# Sequence changes in a minibinder against a universal stress protein

The target, a universal stress protein from Comamonadaceae: MYKKILVAVDGSDVSNAALDYAIKLASTVYATLRLVHVLEGPSHLPGDDRRRSLAQTYVDALRQESDRVLFEASVRARRAGVEVECMLAESDTERAGHAIVTQAKLCNADLIVVGTHGRRGLHRVLMGSDAEYVVRHAKPHVMVIRNGALTPSA

The starting design, a 63-residue minibinder: MDEWVLEVEPADEPFDGEEYLRVFATRKDDDEPGILIQPNTPKEEYDEEKVEKYFEILIAVVE

The two are predicted to dock like this:
Amino acid sequence: MYKKILVAVDGSDVSNAALDYAIKLASTVYATLRLVHVLEGPSHLPGDDRRRSLAQTYVDALRQESDRVLFEASVRARRAGVEVECMLAESDTERAGHAIVTQAKLCNADLIVVGTHGRRGLHRVLMGSDAEYVVRHAKPHVMVIRNGALTPSA
Amino acid sequence: MDEWVLEVEPADEPFDGEEYLRVFATRKDDDEPGILIQPNTPKEEYDEEKVEKYFEILIAVVE
């Protein structure tokens, strides 16, 4: 069935739900997981001379957080007995959705698993535009995980 | 498949110049996460039985 499943992770609750589903699927069909986190480059920061050292501190914090997100996701997958590969994709000019599709092509993934945003009371997670891009542009199968309790239009 | 509804619609735009179909599998009356799976099926190659079999496997594995 599936042999290589790419999962986009960003540490959000929706992304973690997508990861949990991907882990369960991979453990059942004996697939390898490719965990991808997209780190947006410094060109996404506002410019300001007074804030130049703050920009460097901000980028360093983003990189540390990215490493933590990938490490924690890999631990969850390994605890379930799933073989995992990690990828930090740096994207200076491209959105996360584009980076995800590119990484899926590069690793020959046959399934992409992404989370989407939802609403739950006052709580929100924003990943909808990247998931929509992946669905529209990816050639392999795409599984989108929604937090169903937060989907108002169904 | 009894707990799931399959909906088939055209993809919003072509992939590589081909028209594709999008297939939704949504759990009935449930607050569980919704699943959208695009089986990468060109419109001309769509086979309802094959798609349903594919979703049955995916749903059974994930549940």

Nothing here was measured: the structures were predicted, and each mutation's effect was inferred from those predictions.

The site centred on the target strand H141 to R146. The binder's third strand lay alongside it, with L36 and Q38 making backbone hydrogen bonds to target V144 and V142. The binder's helix covered a largely nonpolar patch that included target M1, Y2, Y21 and L25, while its loop residues D12 and D16 formed salt bridges with target R136 and K139.

Each variant was made from, and compared with, the parent sequence, meaning the best design up to that point. All mutations were in the binder.

## I35->L

I35, on the third strand, rested against target M143. The model indicated that I35->L left the interaction much as it was, and the parent sequence stood. Leucine met the same methionine, suggesting that either isomer could supply the nonpolar surface.

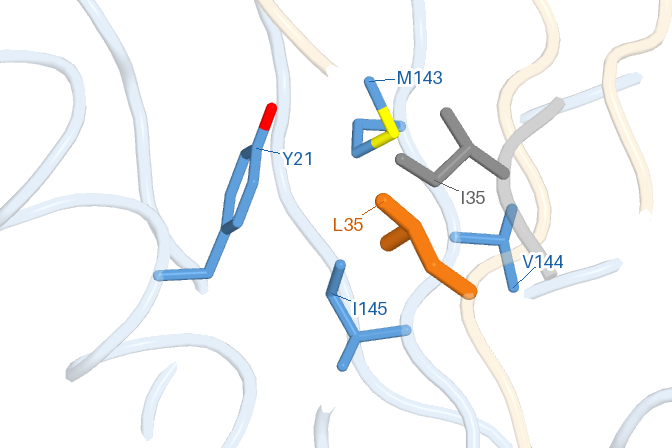
I35->L beside target Y21, M143, V144 and I145, with the old side chain gray, the new one orange and target residues blue. Only one of the repeated predictions is pictured each time, with dashes for its possible hydrogen bonds; a bond that most other predictions lack is treated as absent in the text.

## R22->I and P39->K

R22, on the second strand, grazed target V135, and P39, on the third, lay against target H141. With isoleucine and lysine swapped in, the variant was predicted to bind about as well as the parent sequence, and was not kept. I22 had no consistent partner, while K39 hydrogen-bonded to H141. Binder L36 lost its packing against target V144, so gains and losses may have cancelled.

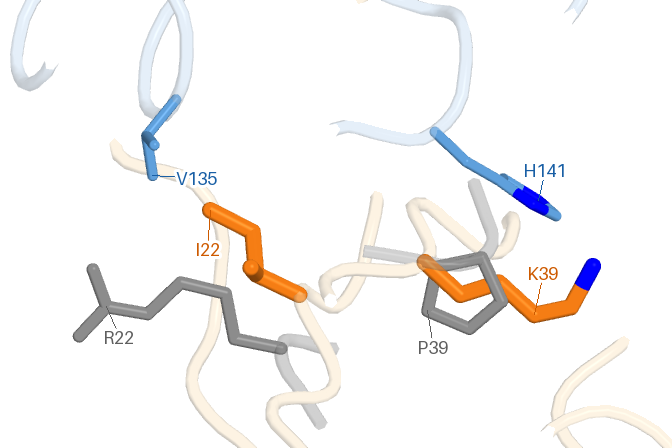
R22->I and P39->K with target V135 and H141.

## E32->S and I57->L

Loop residue E32 brushed target R146, and helix residue I57 touched target M1. Judged against the parent sequence, E32->S with I57->L conferred no clear change in computed binding and was set aside. The variant could not be placed reliably on the target, so its contacts offered no explanation.

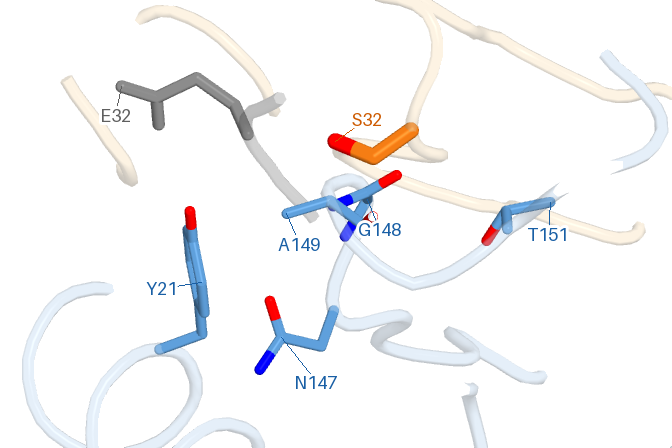
E32->S, laid onto the parent sequence's pose, near target Y21, N147, A149 and T151.

## I35->V

Valine replaced the isoleucine that leaned on target M143. Bearing this mutation, the binder was predicted to bind less strongly, and I35 stayed. Since leucine had been tolerated, valine may have been too short, although the modelled arrangement was too uncertain to show this.

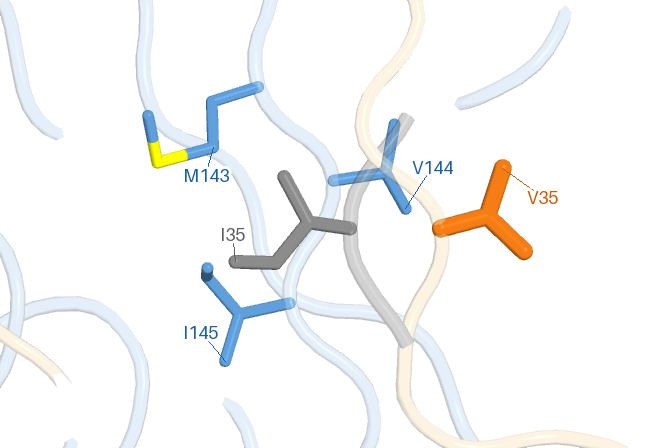
I35->V with target M143, V144 and I145.

## Q38->M

Q38 paired with target V142 through the backbone. Q38->M was roughly neutral for predicted binding and was not adopted. Methionine has the same backbone groups to offer, but no dependable structure emerged to confirm that the pairing survived.

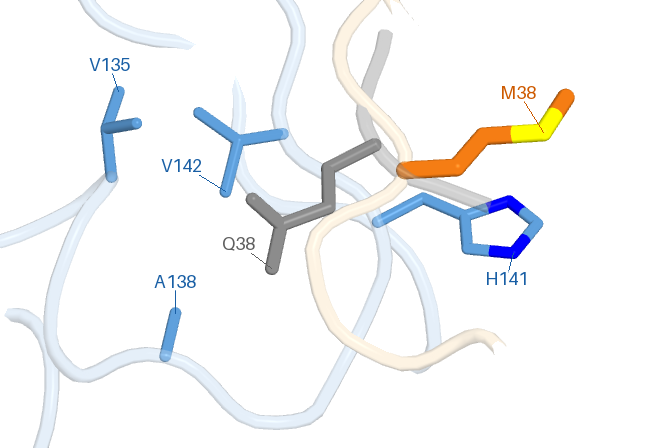
Q38->M among target V135, A138, H141 and V142.

## G34->A

G34, in the loop before the third strand, skimmed target V144, I145 and R146. The computed outcome for G34->A was a wash, and glycine remained. Alanine still touched V144 and R146 lightly. The backbone bonds of binder L36 and Q38 disappeared, and the contacts did not explain why this carried no evident cost.

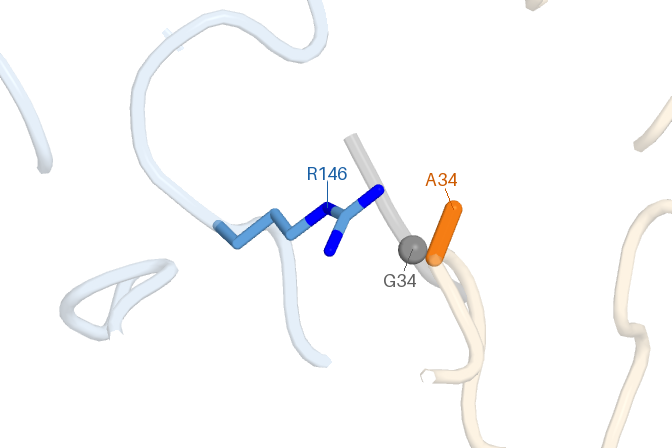
G34->A next to target R146.

## N40->I

N40, on the third strand, lay against target K139 and hydrogen-bonded to its backbone. The prediction for N40->I was that it left the interaction about the same, so the parent sequence was retained. An isoleucine side chain cannot hydrogen-bond, but the binder's position was too uncertain to reveal whether anything compensated.

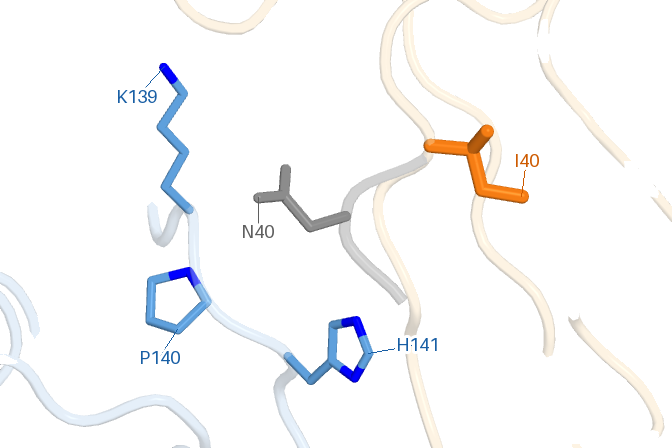
N40->I, superimposed on the parent sequence's pose, with target K139, P140 and H141.

## P39->L

P39 sat against target H141. With leucine swapped in, the design ended up a far stronger predicted binder and became the parent sequence. L39 still packed against H141, but new contacts appeared elsewhere: binder N40 made a backbone hydrogen bond with H141, and binder Y20 and F24 reached target K139 and V135. Binder L58 lost touch with target L25.

Proline lacks a backbone NH and restricts the shape of a strand. Leucine probably let the strand settle against the target. Its nonpolar side chain seemed to matter too, since lysine, tried alongside R22->I, had removed the proline without benefit.

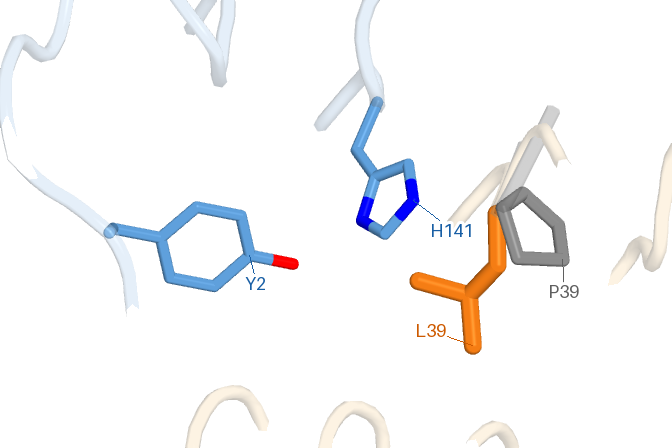
P39->L with target Y2 and H141.

## D16->S and I57->V

D16 formed a salt bridge with target K139, and I57 contacted target M1. Relative to the new parent sequence, D16->S with I57->V diminished predicted binding and was dropped. S16 had no lasting contact, whereas V57 still reached M1. The lost charge pair was a plausible cause, but the two mutations were not tested separately.

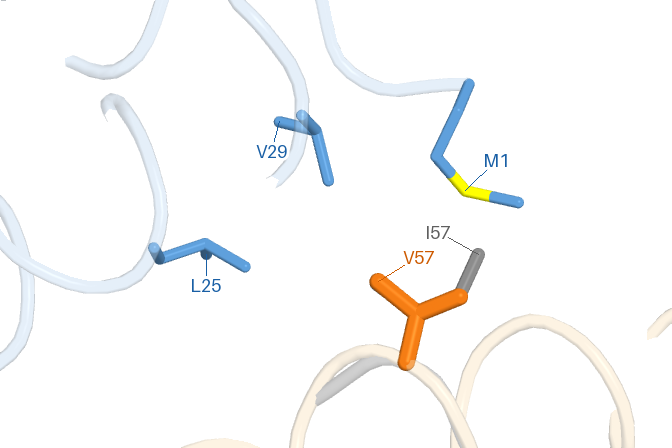
I57->V near target M1, L25 and V29.

## A60->V

A60, in the helix, had no regular contact with the target. Carrying valine there, the binder was expected to bind less strongly, so alanine was kept. V60 only grazed target K24. Binder I37 lost its packing with target M143 while other contacts formed, hinting at an unfavorable shift. Valine's poorer fit to helical geometry may have contributed.

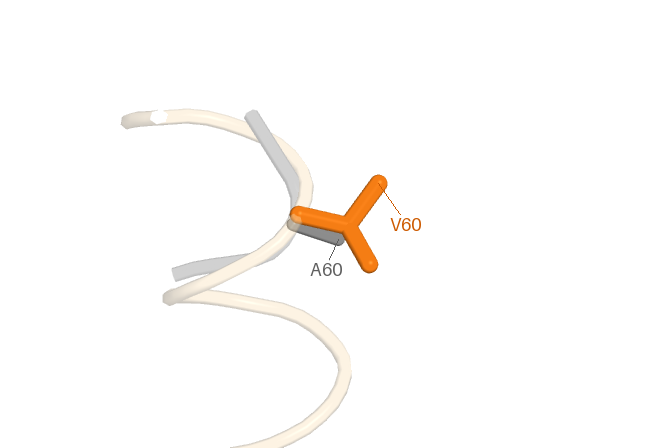
A60->V, with no target residue close enough to be drawn.

## I37->F

I37, in the middle of the third strand, packed against target M143. I37->F was about neutral for modelled binding and was not carried forward. The ring kept the M143 contact, suggesting room for a larger nonpolar group. A new salt bridge between binder D30 and target R146 may have offset helix contacts lost at target Y2 and Y21.

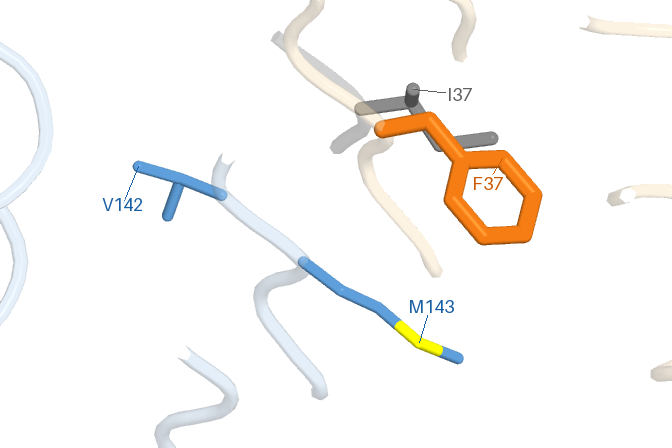
I37->F beside target V142 and M143.

## L36->E and L39->N

L36 met target V144 through both packing and backbone pairing, and L39 rested on target H141. Compared with the parent sequence, the predicted outcome for L36->E with L39->N was a large loss, and both were discarded. E36 kept the backbone bond and gained a salt bridge with target R146, while N39 hydrogen-bonded to H141. Polar groups must shed water to enter an interface, and these new bonds probably did not repay that cost or replace the leucines' packing. Neither mutation could be blamed alone.

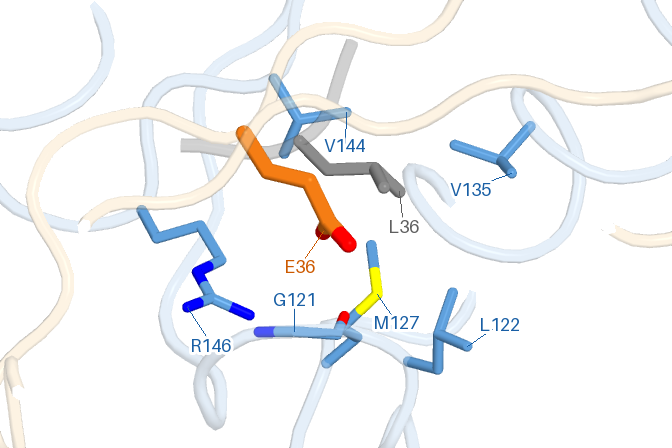
L36->E among target M127, V135, V144 and R146.

## D30->S and N40->S

Loop residue D30 had no stable target contact, while N40 now hydrogen-bonded to the backbone of target A138, K139 and P140. The two serines were predicted to weaken the interaction and were not kept. S30 stayed clear of the target. S40 retained bonds with K139 and H141 but lost those with A138 and P140.

Serine's shorter reach was the likelier cause, though it was not isolated. The neutral N40->I result had come before P39->L, when the asparagine made fewer bonds.

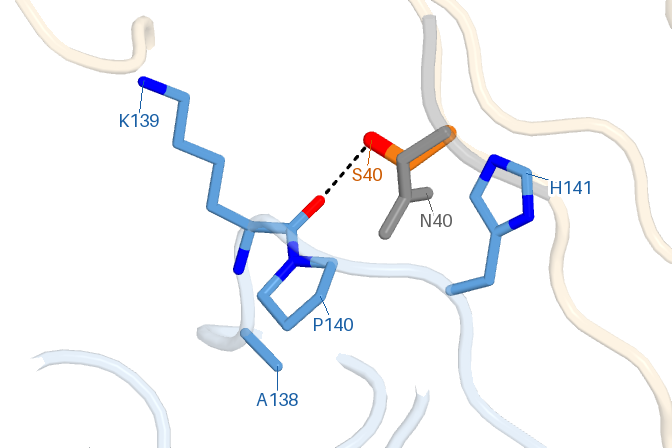
N40->S with target A138, K139, P140 and H141.

## L58->G

Helix residue L58 packed against target Y2 and made a backbone hydrogen bond with target Y21. With glycine in its place, the design ended up a far weaker binder in the model, and leucine stayed. The Y21 bond survived, but the Y2 packing vanished, as did contacts from binder F24 and I35 to target V135 and M143. Glycine probably both left a cavity and loosened the helix.

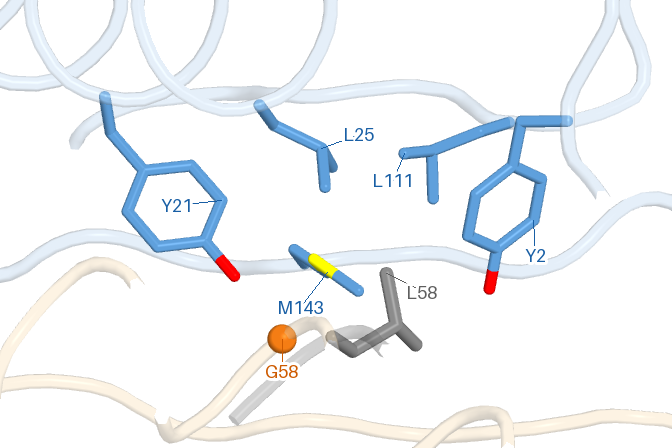
L58->G with target Y2, Y21, L25, L111 and M143.

## L39->R

L39 lay against target H141. Judged against the parent sequence, L39->R greatly diminished computed binding and was rejected. Arginine touched H141 and hydrogen-bonded to it, but two contacts that had arrived with leucine were gone: binder N40 with H141, and binder F24 with target V135. This single mutation supported the inference that the position needed nonpolar packing, beyond the mere absence of proline.

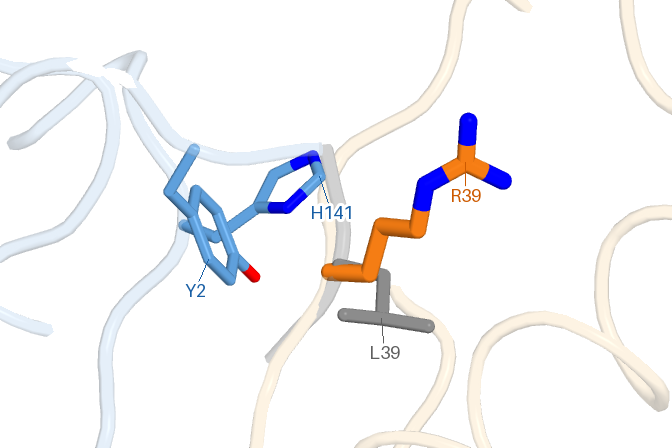
L39->R with target Y2 and H141.

## L36->M and I37->L

L36 paired with and packed against target V144, and I37 touched target M143. Bearing L36->M and I37->L, the binder was predicted to bind more strongly, and this variant became the parent sequence. M36 preserved the V144 contacts and also reached target M127 and V135. L37 stayed on M143, where binder V62 joined it. Methionine's long, flexible side chain may have filled the nonpolar patch better, although the gain belonged to the pair.

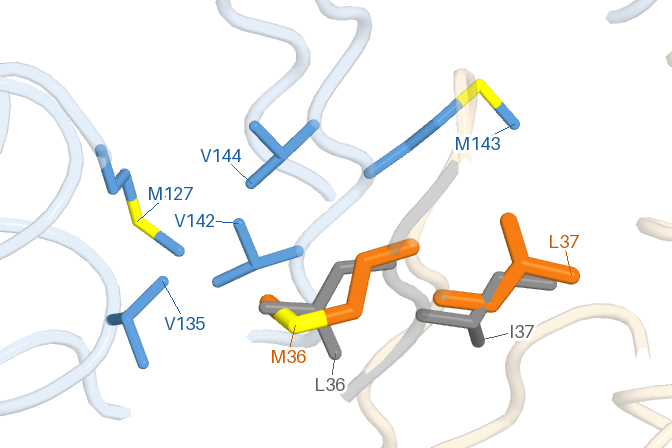
L36->M and I37->L with target M127, V135, V142, M143 and V144.

## G34->E and E63->Q

G34 now shared a backbone hydrogen bond with target R146, and the terminal E63 lightly touched target K24 and S153. G34->E with E63->Q was a loss for predicted binding, leaving the parent sequence in place. E34 kept the backbone bond, Q63 made one with K24, and binder V61 lost its packing against target Y21. With other contacts gained, no clear cause stood out.

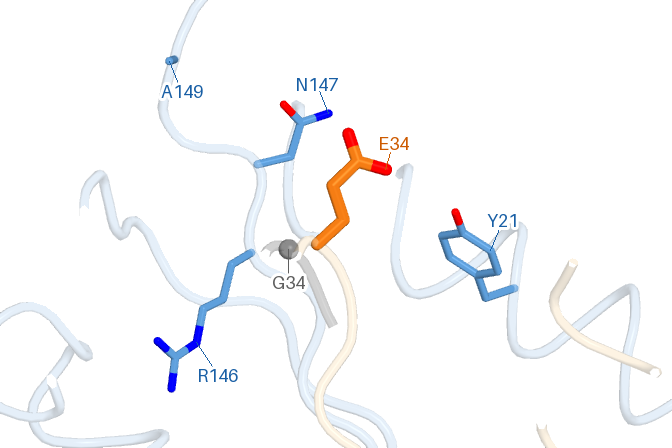
G34->E near target Y21, R146, N147 and A149.

## F15->I and G34->E

Loop residue F15 spread across target H137, A138 and K139, while G34 bonded to the backbone of target R146. Against the parent sequence, the modelled outcome for F15->I with G34->E was a draw, and neither was adopted. I15 touched only K139, and E34 again held the backbone bond without forming a salt bridge. Glutamate thus appeared tolerable here, so the preceding loss may have depended on E63->Q.

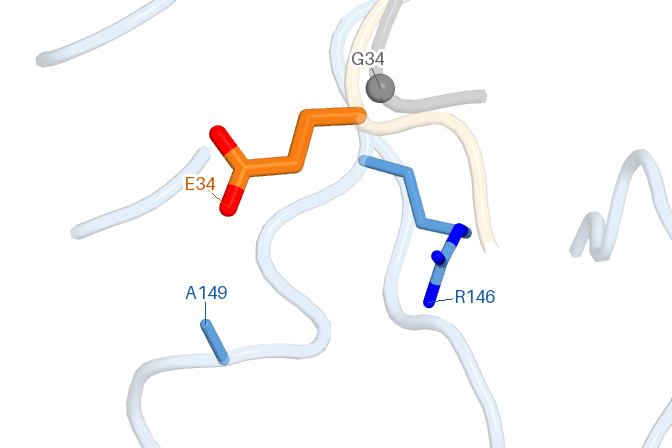
G34->E beside target R146 and A149.

## The resulting design

The best design overall: MDEWVLEVEPADEPFDGEEYLRVFATRKDDDEPGIMLQLNTPKEEYDEEKVEKYFEILIAVVE

It carried P39->L, L36->M and I37->L, had a confidently modelled interface, and was predicted to bind far better than the starting design.

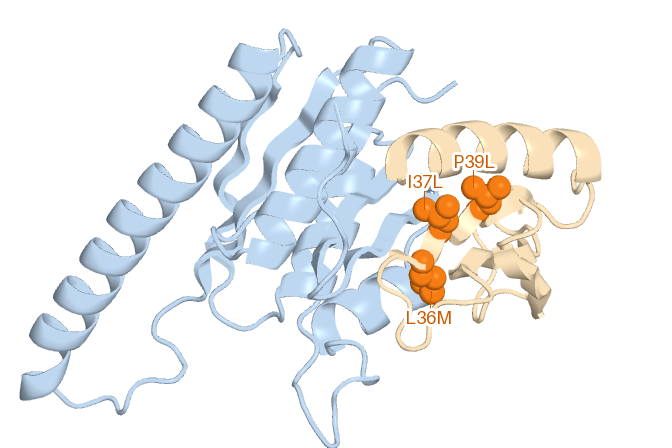
The whole final complex, with the target pale blue, the binder pale orange and the side chains that differ from the start as orange spheres.

## What the target asked of a binder

The predictions favored a binder strand paired with the backbone of target V142 to R146 and lined with nonpolar side chains. The clearest preference was for leucine at binder position 39, against target H141. Methionine at 36, reaching target M127, V135 and V144, was favored together with leucine at 37 on target M143. Position 35 accepted isoleucine or leucine.

Around the strand, the predictions favored binder L58 against target Y2. Less certainly, because the evidence came from paired mutations, they favored binder N40 bonding to the target's A138 to P140 loop and binder D16 opposite target K139.

They disfavored proline or arginine at 39, glycine at 58, valine at 35 or 60, and polar residues at 36 and 39 together. Along this strand, an added side-chain hydrogen bond or salt bridge was no substitute in the models for nonpolar packing.